# Designing a minibinder against a Chitinophaga DUF4279 protein

This site posed a problem of mixed chemistry. Its strands offered polar and aromatic side chains, while the surrounding loops set acids and bases beside greasy patches, all to be met by a small helical partner. The target was a DUF4279 domain-containing protein from Chitinophaga, possibly a single domain of it, and the binder was 82 residues long.

Target sequence: MPCNLRITGKDFDISSFLSGTELLVVKTGSKGEPRSPLRPNGEKLPYTFLTIETSRAEFGDFDTQVKDTIVYFQMHREQLLQIKETKGIDQVSLDFGIESSEDQFSQQIFLPVELIGLAAELGISIQISIYRGEYH

Starting binder: GRRERRKAMMELHADLASSMNPEEMRRLDQGFDLAIKDPEALQRLEDLAMEAVKNEEDPEAKEKLFDEATELLDLMEELAKQ

Every structure and outcome here was computed, so statements about binding describe the quality of a predicted interface and were not tested by experiment. Each step edited the working design, the best binder up to that point, and was compared with it.

## 1. Arg6→His and Met10→His

In the binder's first helix, Arg6 formed a salt bridge with target Glu99, and Met10 rested against target Phe59, Glu99 and Tyr131. The double histidine variant ranked about level and was not kept. His6 lost the bridge but lay along target Gly133 to Tyr135, while His10 kept the aromatic neighbours and hydrogen-bonded to the target's Arg132 backbone. Gains and losses may have cancelled.

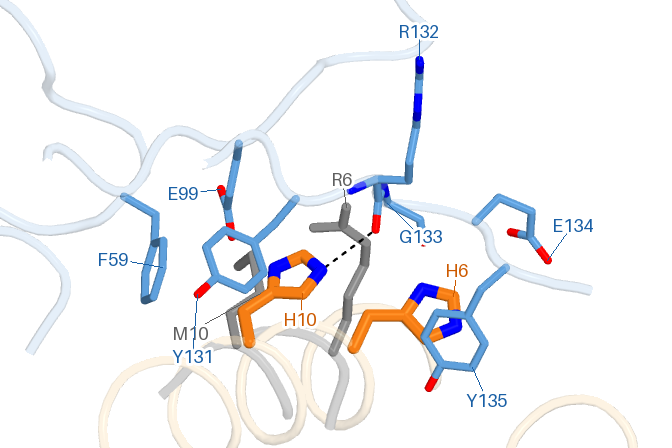
Arg6→His and Met10→His near target Phe59, Glu99 and Tyr131 to Tyr135, with old side chains gray, new ones orange and target residues blue. Here and below, any dashes link polar atoms that lie close in one sampled model; the text counts only contacts that most of the models share.

## 2. Met20→Glu and Glu46→Ser

Binder Met20, in the loop after helix 1, made a backbone hydrogen bond to target Arg6, and Glu46 in helix 3 bonded to target Tyr135. The variant ranked far lower and was dropped. It could not be placed reliably on the target, leaving no contacts to explain the fall.

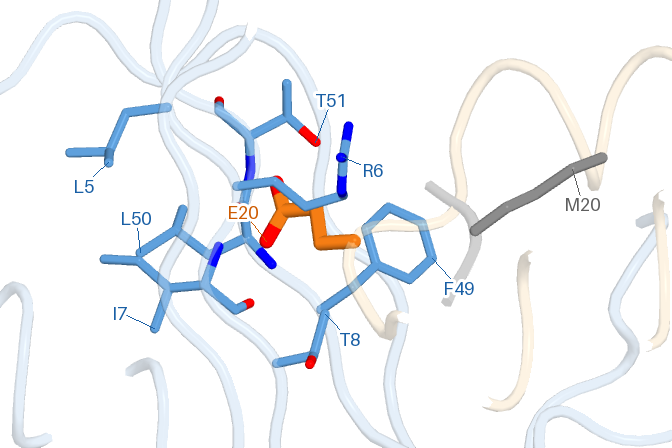
Met20→Glu, overlaid on the working design's pose, near target Arg6, Thr8 and Phe49.

## 3. Ser18→Asp and Asn21→Met

Binder Ser18, late in helix 1, and Asn21, in the following loop, bonded through their backbones to target Thr51 and Tyr47, respectively. Predicted binding hardly moved, and the working design stayed. Both bonds survived, as main-chain interactions can when side chains change. Asp18 added a bond to target Asn4 and Met21 reached target Thr8, perhaps offsetting the loss of binder Met20's backbone bond.

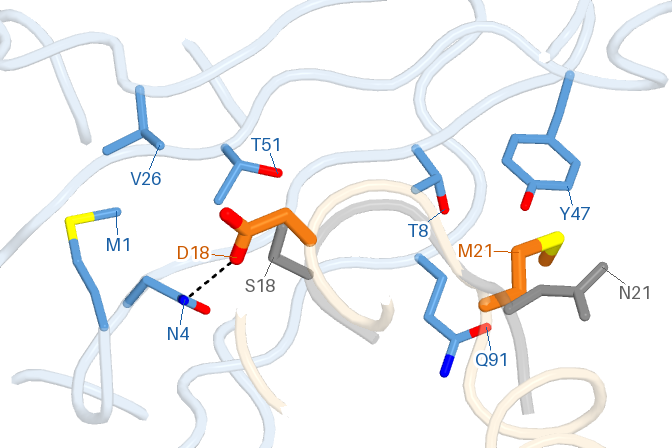
Ser18→Asp and Asn21→Met beside target Asn4, Thr8, Tyr47 and Thr51.

## 4. Asp15→Glu and Pro22→Gln

Binder Asp15 in helix 1 bonded to the backbone of target Met1, and Pro22 leaned on target Gln91 at the start of helix 2. The pair was expected to help and entered the working design. The longer Glu15 reached target Lys27 for a salt bridge. Gln22 bonded to target Gln127 and, through its backbone, to Gln91, plausibly using the backbone NH that proline lacks. Either edit could have supplied the gain.

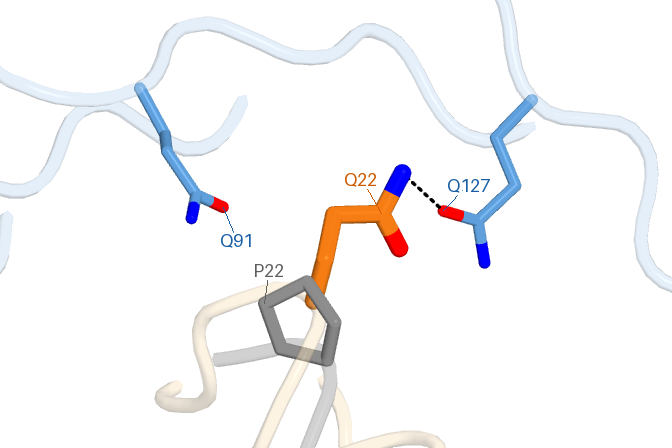
Pro22→Gln next to target Gln91 and Gln127.

## 5. Asn21→Ser and Gln22→Pro

Binder Asn21 now touched target Thr8 as well as Tyr47, and Gln22 held its bonds to target Gln91 and Gln127. Predicted binding weakened, so neither edit was kept. Proline gave up those bonds, the shorter serine no longer met Thr8, and binder Glu15 lost its salt bridge. This was consistent with Gln22 being useful, without proving it.

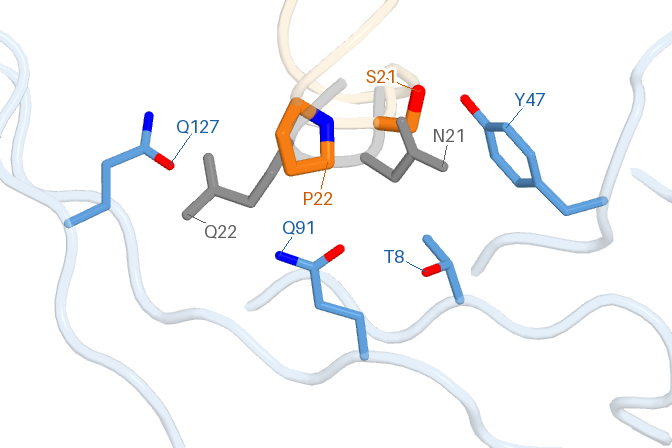
Asn21→Ser and Gln22→Pro with target Thr8, Tyr47, Gln91 and Gln127.

## 6. His13→Gln and Asn21→Ser

Binder His13 in helix 1 lay against target Tyr131 and hydrogen-bonded to it, while Asn21 spanned target Thr8 and Tyr47. This combination ranked lower and was set aside. Gln13 still touched Tyr131 without the bond, and Ser21 retained only a nonbonded contact with Tyr47. Either loss could have been responsible.

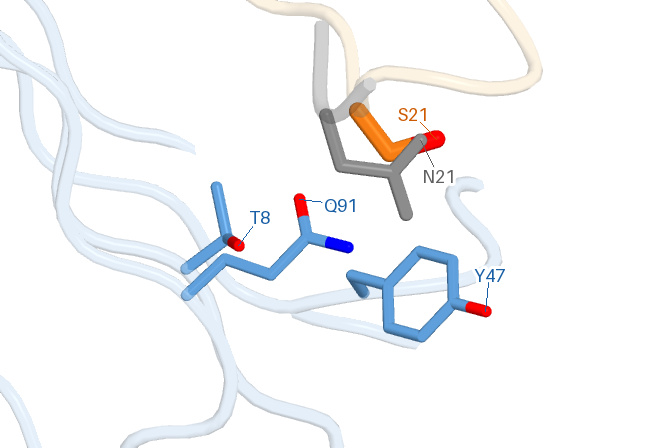
Asn21→Ser among target Thr8, Tyr47 and Gln91.

## 7. His13→Val

Binder His13, with its bond to target Tyr131, was next changed alone. Valine was expected to hurt, and histidine stayed. Val13 touched the tyrosine but had no polar group to offer it, and binder Arg6 lost bonds to the nearby target backbone. Since glutamine had also missed the bond, histidine's geometry probably mattered along with its polarity.

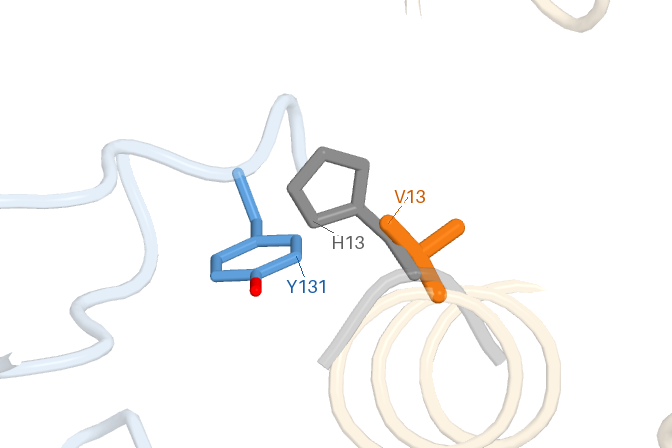
His13→Val against target Tyr131.

## 8. Met10→Ile and His13→Phe

Binder Met10 sat among target Phe59, Glu99 and Tyr131, one helical turn from His13 and its bond to Tyr131. The variant was predicted to bind more weakly and was discarded. Ile10 kept the same neighbours, whereas Phe13 supplied a ring without the hydrogen bond, and binder Arg6 swung from target Glu99 to Glu134. A ring alone seemed insufficient at position 13, though isoleucine may have shared the cost.

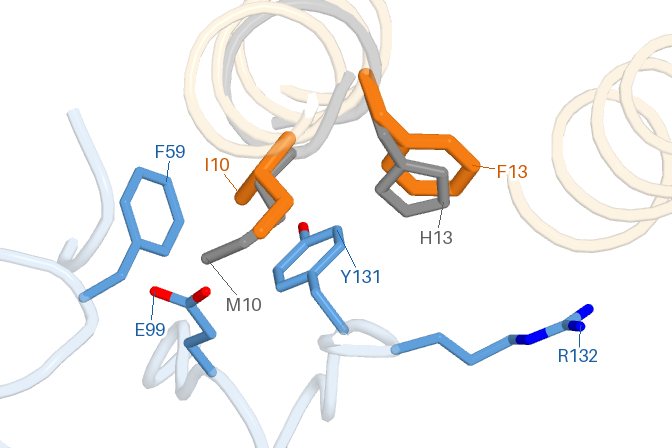
Met10→Ile and His13→Phe near target Phe59, Glu99 and Tyr131.

## 9. Ser18→Glu

Binder Ser18 engaged target Thr51 through its backbone. Glutamate left the ranking essentially unchanged and was not adopted. Glu18 kept that bond and rested against Thr51, while binder Glu15 lost its bridge to target Lys27. As with aspartate, the position appeared tolerant, probably because its bond came from the main chain.

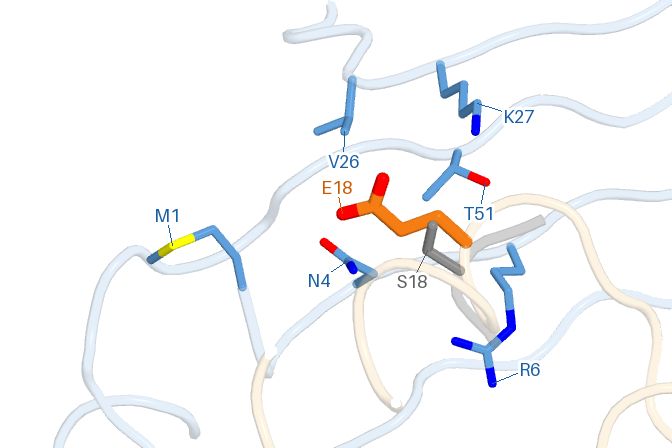
Ser18→Glu near target Asn4, Lys27 and Thr51.

## 10. Glu11→Lys and Glu71→Ala

Binder Glu11 in helix 1 contacted target Phe59, and Glu71 in helix 4 only grazed target Arg39. Together the edits ranked lower and were dropped. Lys11 merely brushed target Glu58 and Phe59, forming no salt bridge, and Ala71 had no lasting contact. Binder Arg6 also lost its bridge to target Glu99. Removing an acid near Arg39 may have contributed.

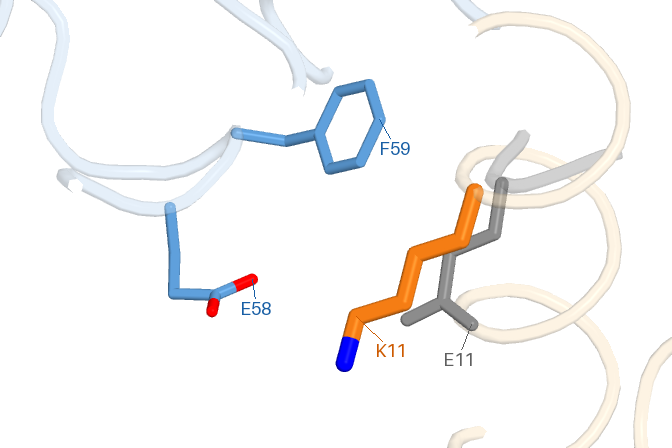
Glu11→Lys beside target Glu58 and Phe59.

## 11. Arg2→Tyr and Ser19→Asp

At opposite ends of binder helix 1, Arg2 skimmed target Tyr135 and His136, while Ser19 met target Phe49 and the Tyr47 bonding site with its backbone. The edits were expected to hurt and were not retained. Tyr2 bonded to the target's Gly133 backbone, and Asp19 bridged to target Lys27 and Arg35, but binder Glu15 lost Lys27. The new acid may have taken over an existing partner.

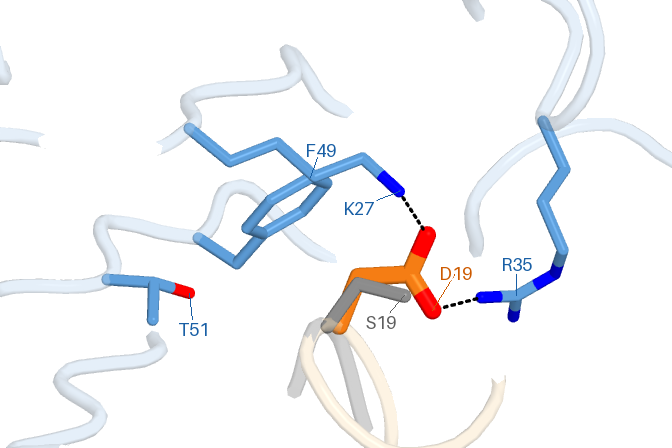
Ser19→Asp with target Lys27, Arg35 and Phe49.

## 12. Ala14→Gln and Ser19→Asp

Binder Ala14 in helix 1 fitted against target Phe59, and Ser19 against target Phe49. Predicted binding fell sharply, and the working design stood. Asp19 again displaced binder Glu15 from target Lys27, while Gln14 left Phe59 for target Met1 and Pro2. The steeper fall than in step 11 suggested little room at position 14, although that edit was not isolated.

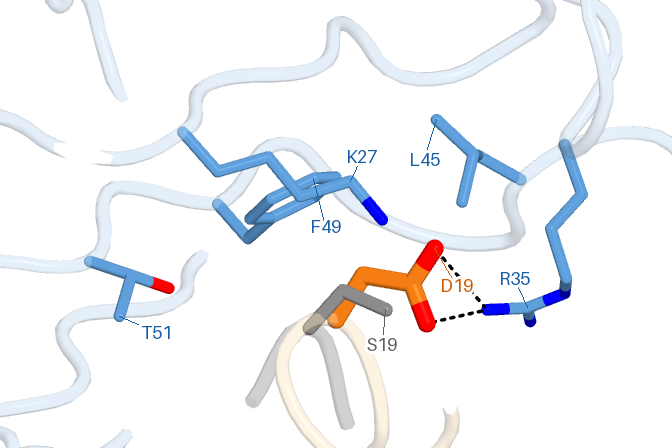
Ser19→Asp near target Lys27, Arg35, Leu45 and Phe49.

## 13. Met25→Ser

Binder Met25 in helix 2 pressed against target Gln127. With serine there, the binder was predicted to bind more tightly and became the working design. Ser25 only brushed target Arg6 and Gln127. Binder Ala17 regained a backbone bond to target Arg6, while Ser19 and Met20 lost their backbone bonds. The contacts did not clearly explain the gain, but removing greasy bulk from a polar patch may have eased the fit.

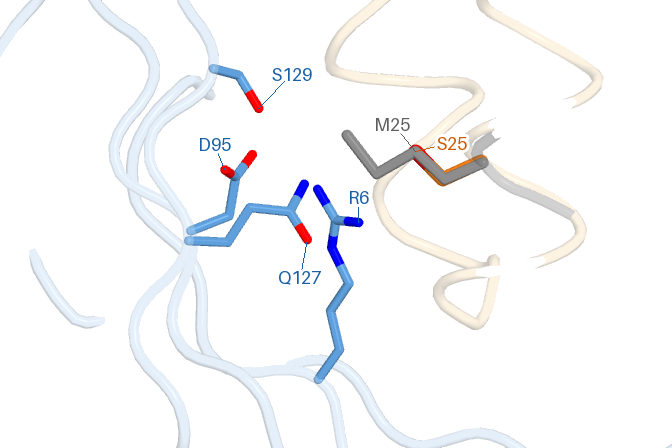
Met25→Ser facing target Arg6, Asp95, Gln127 and Ser129.

## 14. Glu11→Gln and Glu63→Gln

Binder Glu11 touched target Phe59 and lay close to the like charge of target Glu58, while Glu63 in helix 4 rested on target Pro37. The variant ranked higher, and both edits were carried forward. Gln11 had only slight contact with Phe59, Gln63 extended to target Leu38, and binder Arg6 gained a bridge to target Glu134. Neutral amides plausibly relieved repulsion and suited the nonpolar loop residues, though their shares could not be separated.

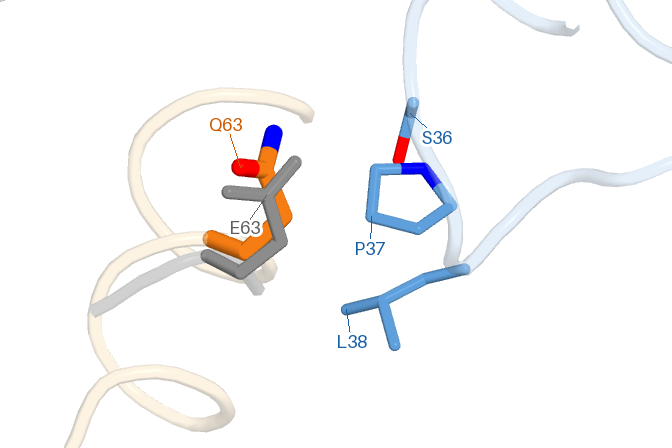
Glu63→Gln beside target Ser36, Pro37 and Leu38.

## 15. Arg6→Asp and Asn21→Thr

Binder Arg6 ran along target Gly133 to Tyr135 and paired with Glu134, while Asn21 held its backbone bond to target Tyr47. Weaker binding was predicted, and the variant was dropped. Asp6 bonded to target Tyr135 and His136, but Glu134 lost its bridges to binder positions 2 and 6, and Thr21 lacked the Tyr47 bond. Histidine had been tolerated at position 6, so negative charge was a likelier problem than losing arginine.

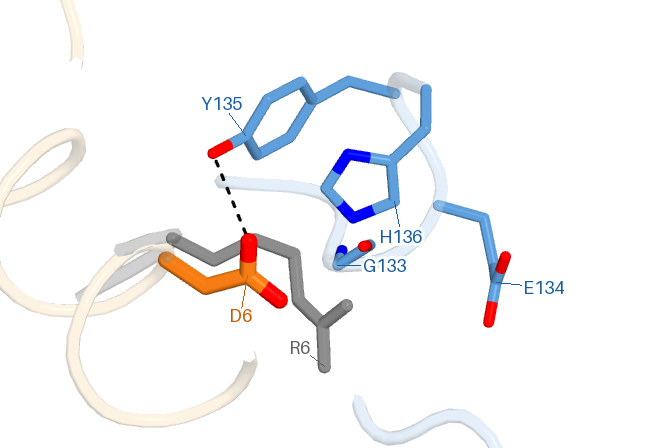
Arg6→Asp along target Gly133, Glu134, Tyr135 and His136.

## 16. Arg2→Trp and Glu71→Asp

Binder Arg2 and Glu71 now formed salt bridges with target Glu134 and Arg39, respectively. The ranking barely shifted, so the working design was unchanged. Trp2 rested against Glu134, Asp71 preserved the Arg39 bridge, and binder Arg6 switched back to target Glu99. The charge at position 2 seemed dispensable.

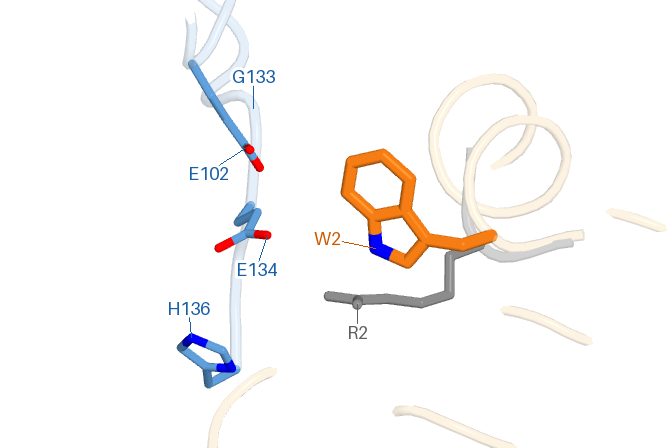
Arg2→Trp near target Glu102, Gly133, Glu134 and His136.

## 17. Asn21→Asp and Asp67→Ser

Binder Asn21 contacted target Thr8 and Tyr47, and Asp67 in helix 4 bonded to target Ser36 and bridged to Arg39. This pair ranked lower and was left behind. Asp21 kept all of asparagine's contacts, whereas Ser67 scarcely reached either partner. The lost acid was the likelier cause, though added charge at position 21 could also have mattered.

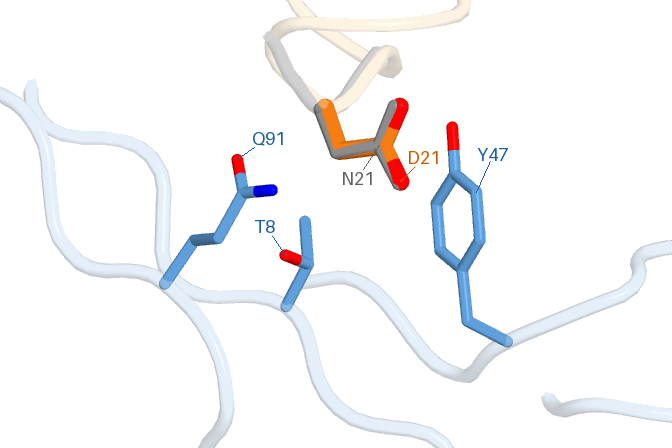
Asn21→Asp with target Thr8, Tyr47 and Gln91.

## 18. Gln11→Asn

Binder Gln11 lightly touched target Phe59. The shorter amide was expected to make little difference, and glutamine stayed. Asn11 made the same slight contact, while binder Arg6 again traded target Glu134 for Glu99. Neutrality seemed to matter more than length at position 11.

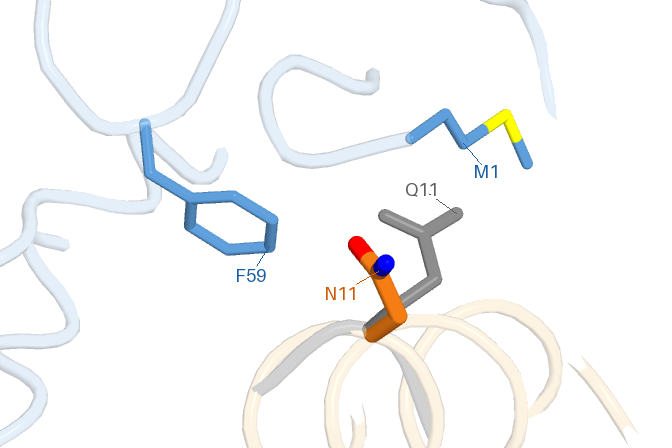
Gln11→Asn near target Met1 and Phe59.

## 19. Ala14→Glu and Glu24→Leu

Binder Ala14 sat against target Phe59, and Glu24 in helix 2 bridged to target Arg35 and bonded to Tyr47, despite lying near target Glu43. The variant ranked far lower and was rejected. No dependable binding mode emerged. Crowding at position 14 would fit step 12, but leucine's inability to make Glu24's polar bonds was also a possible cause.

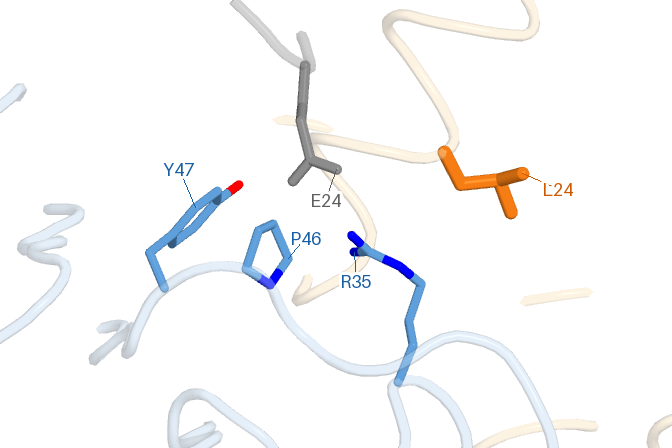
Glu24→Leu, overlaid on the working design's pose, near target Arg35, Pro46 and Tyr47.

## What the target wanted

The best design came from step 14 and carried Glu11→Gln, Asp15→Glu, Pro22→Gln, Met25→Ser and Glu63→Gln. It ranked far higher than the start, with a confidently predicted interface.

Final binder: GRRERRKAMMQLHAELASSMNQEESRRLDQGFDLAIKDPEALQRLEDLAMEAVKNEEDPEAKQKLFDEATELLDLMEELAKQ

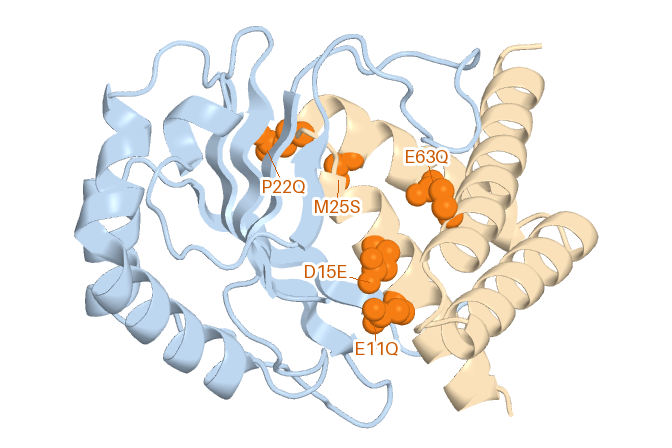
The final complex, with the target pale blue, the binder pale orange and side chains that differ from the start as orange spheres.

Along binder helix 1, the predictions favored Met10 and a small Ala14 against target Phe59, His13 bonding to target Tyr131, a neutral amide at position 11, and Glu15 reaching target Lys27. Binder Arg6 suited the acidic neighbourhood of target Glu99 and Glu134, while positions 2 and 18 were more forgiving.

The binder's loop and helix 2 did best with backbone bonds from Asn21 and Gln22, a small Ser25, and Glu24 facing target Arg35 and Tyr47. Helix 3 held target Tyr135 with Leu42 and Glu46. In helix 4, the predictions favored neutral Gln63 against target Pro37 and Leu38, and acids at positions 67 and 71 for target Arg39.

They disfavored replacing binder His13, enlarging Ala14, placing an acid at position 6 or 19, and stripping the acids from helix 4. The variant that changed Met20 and Glu46 together also fared badly. Only the preferences for His13 and Ser25 were isolated by single edits, so the others remained inferences.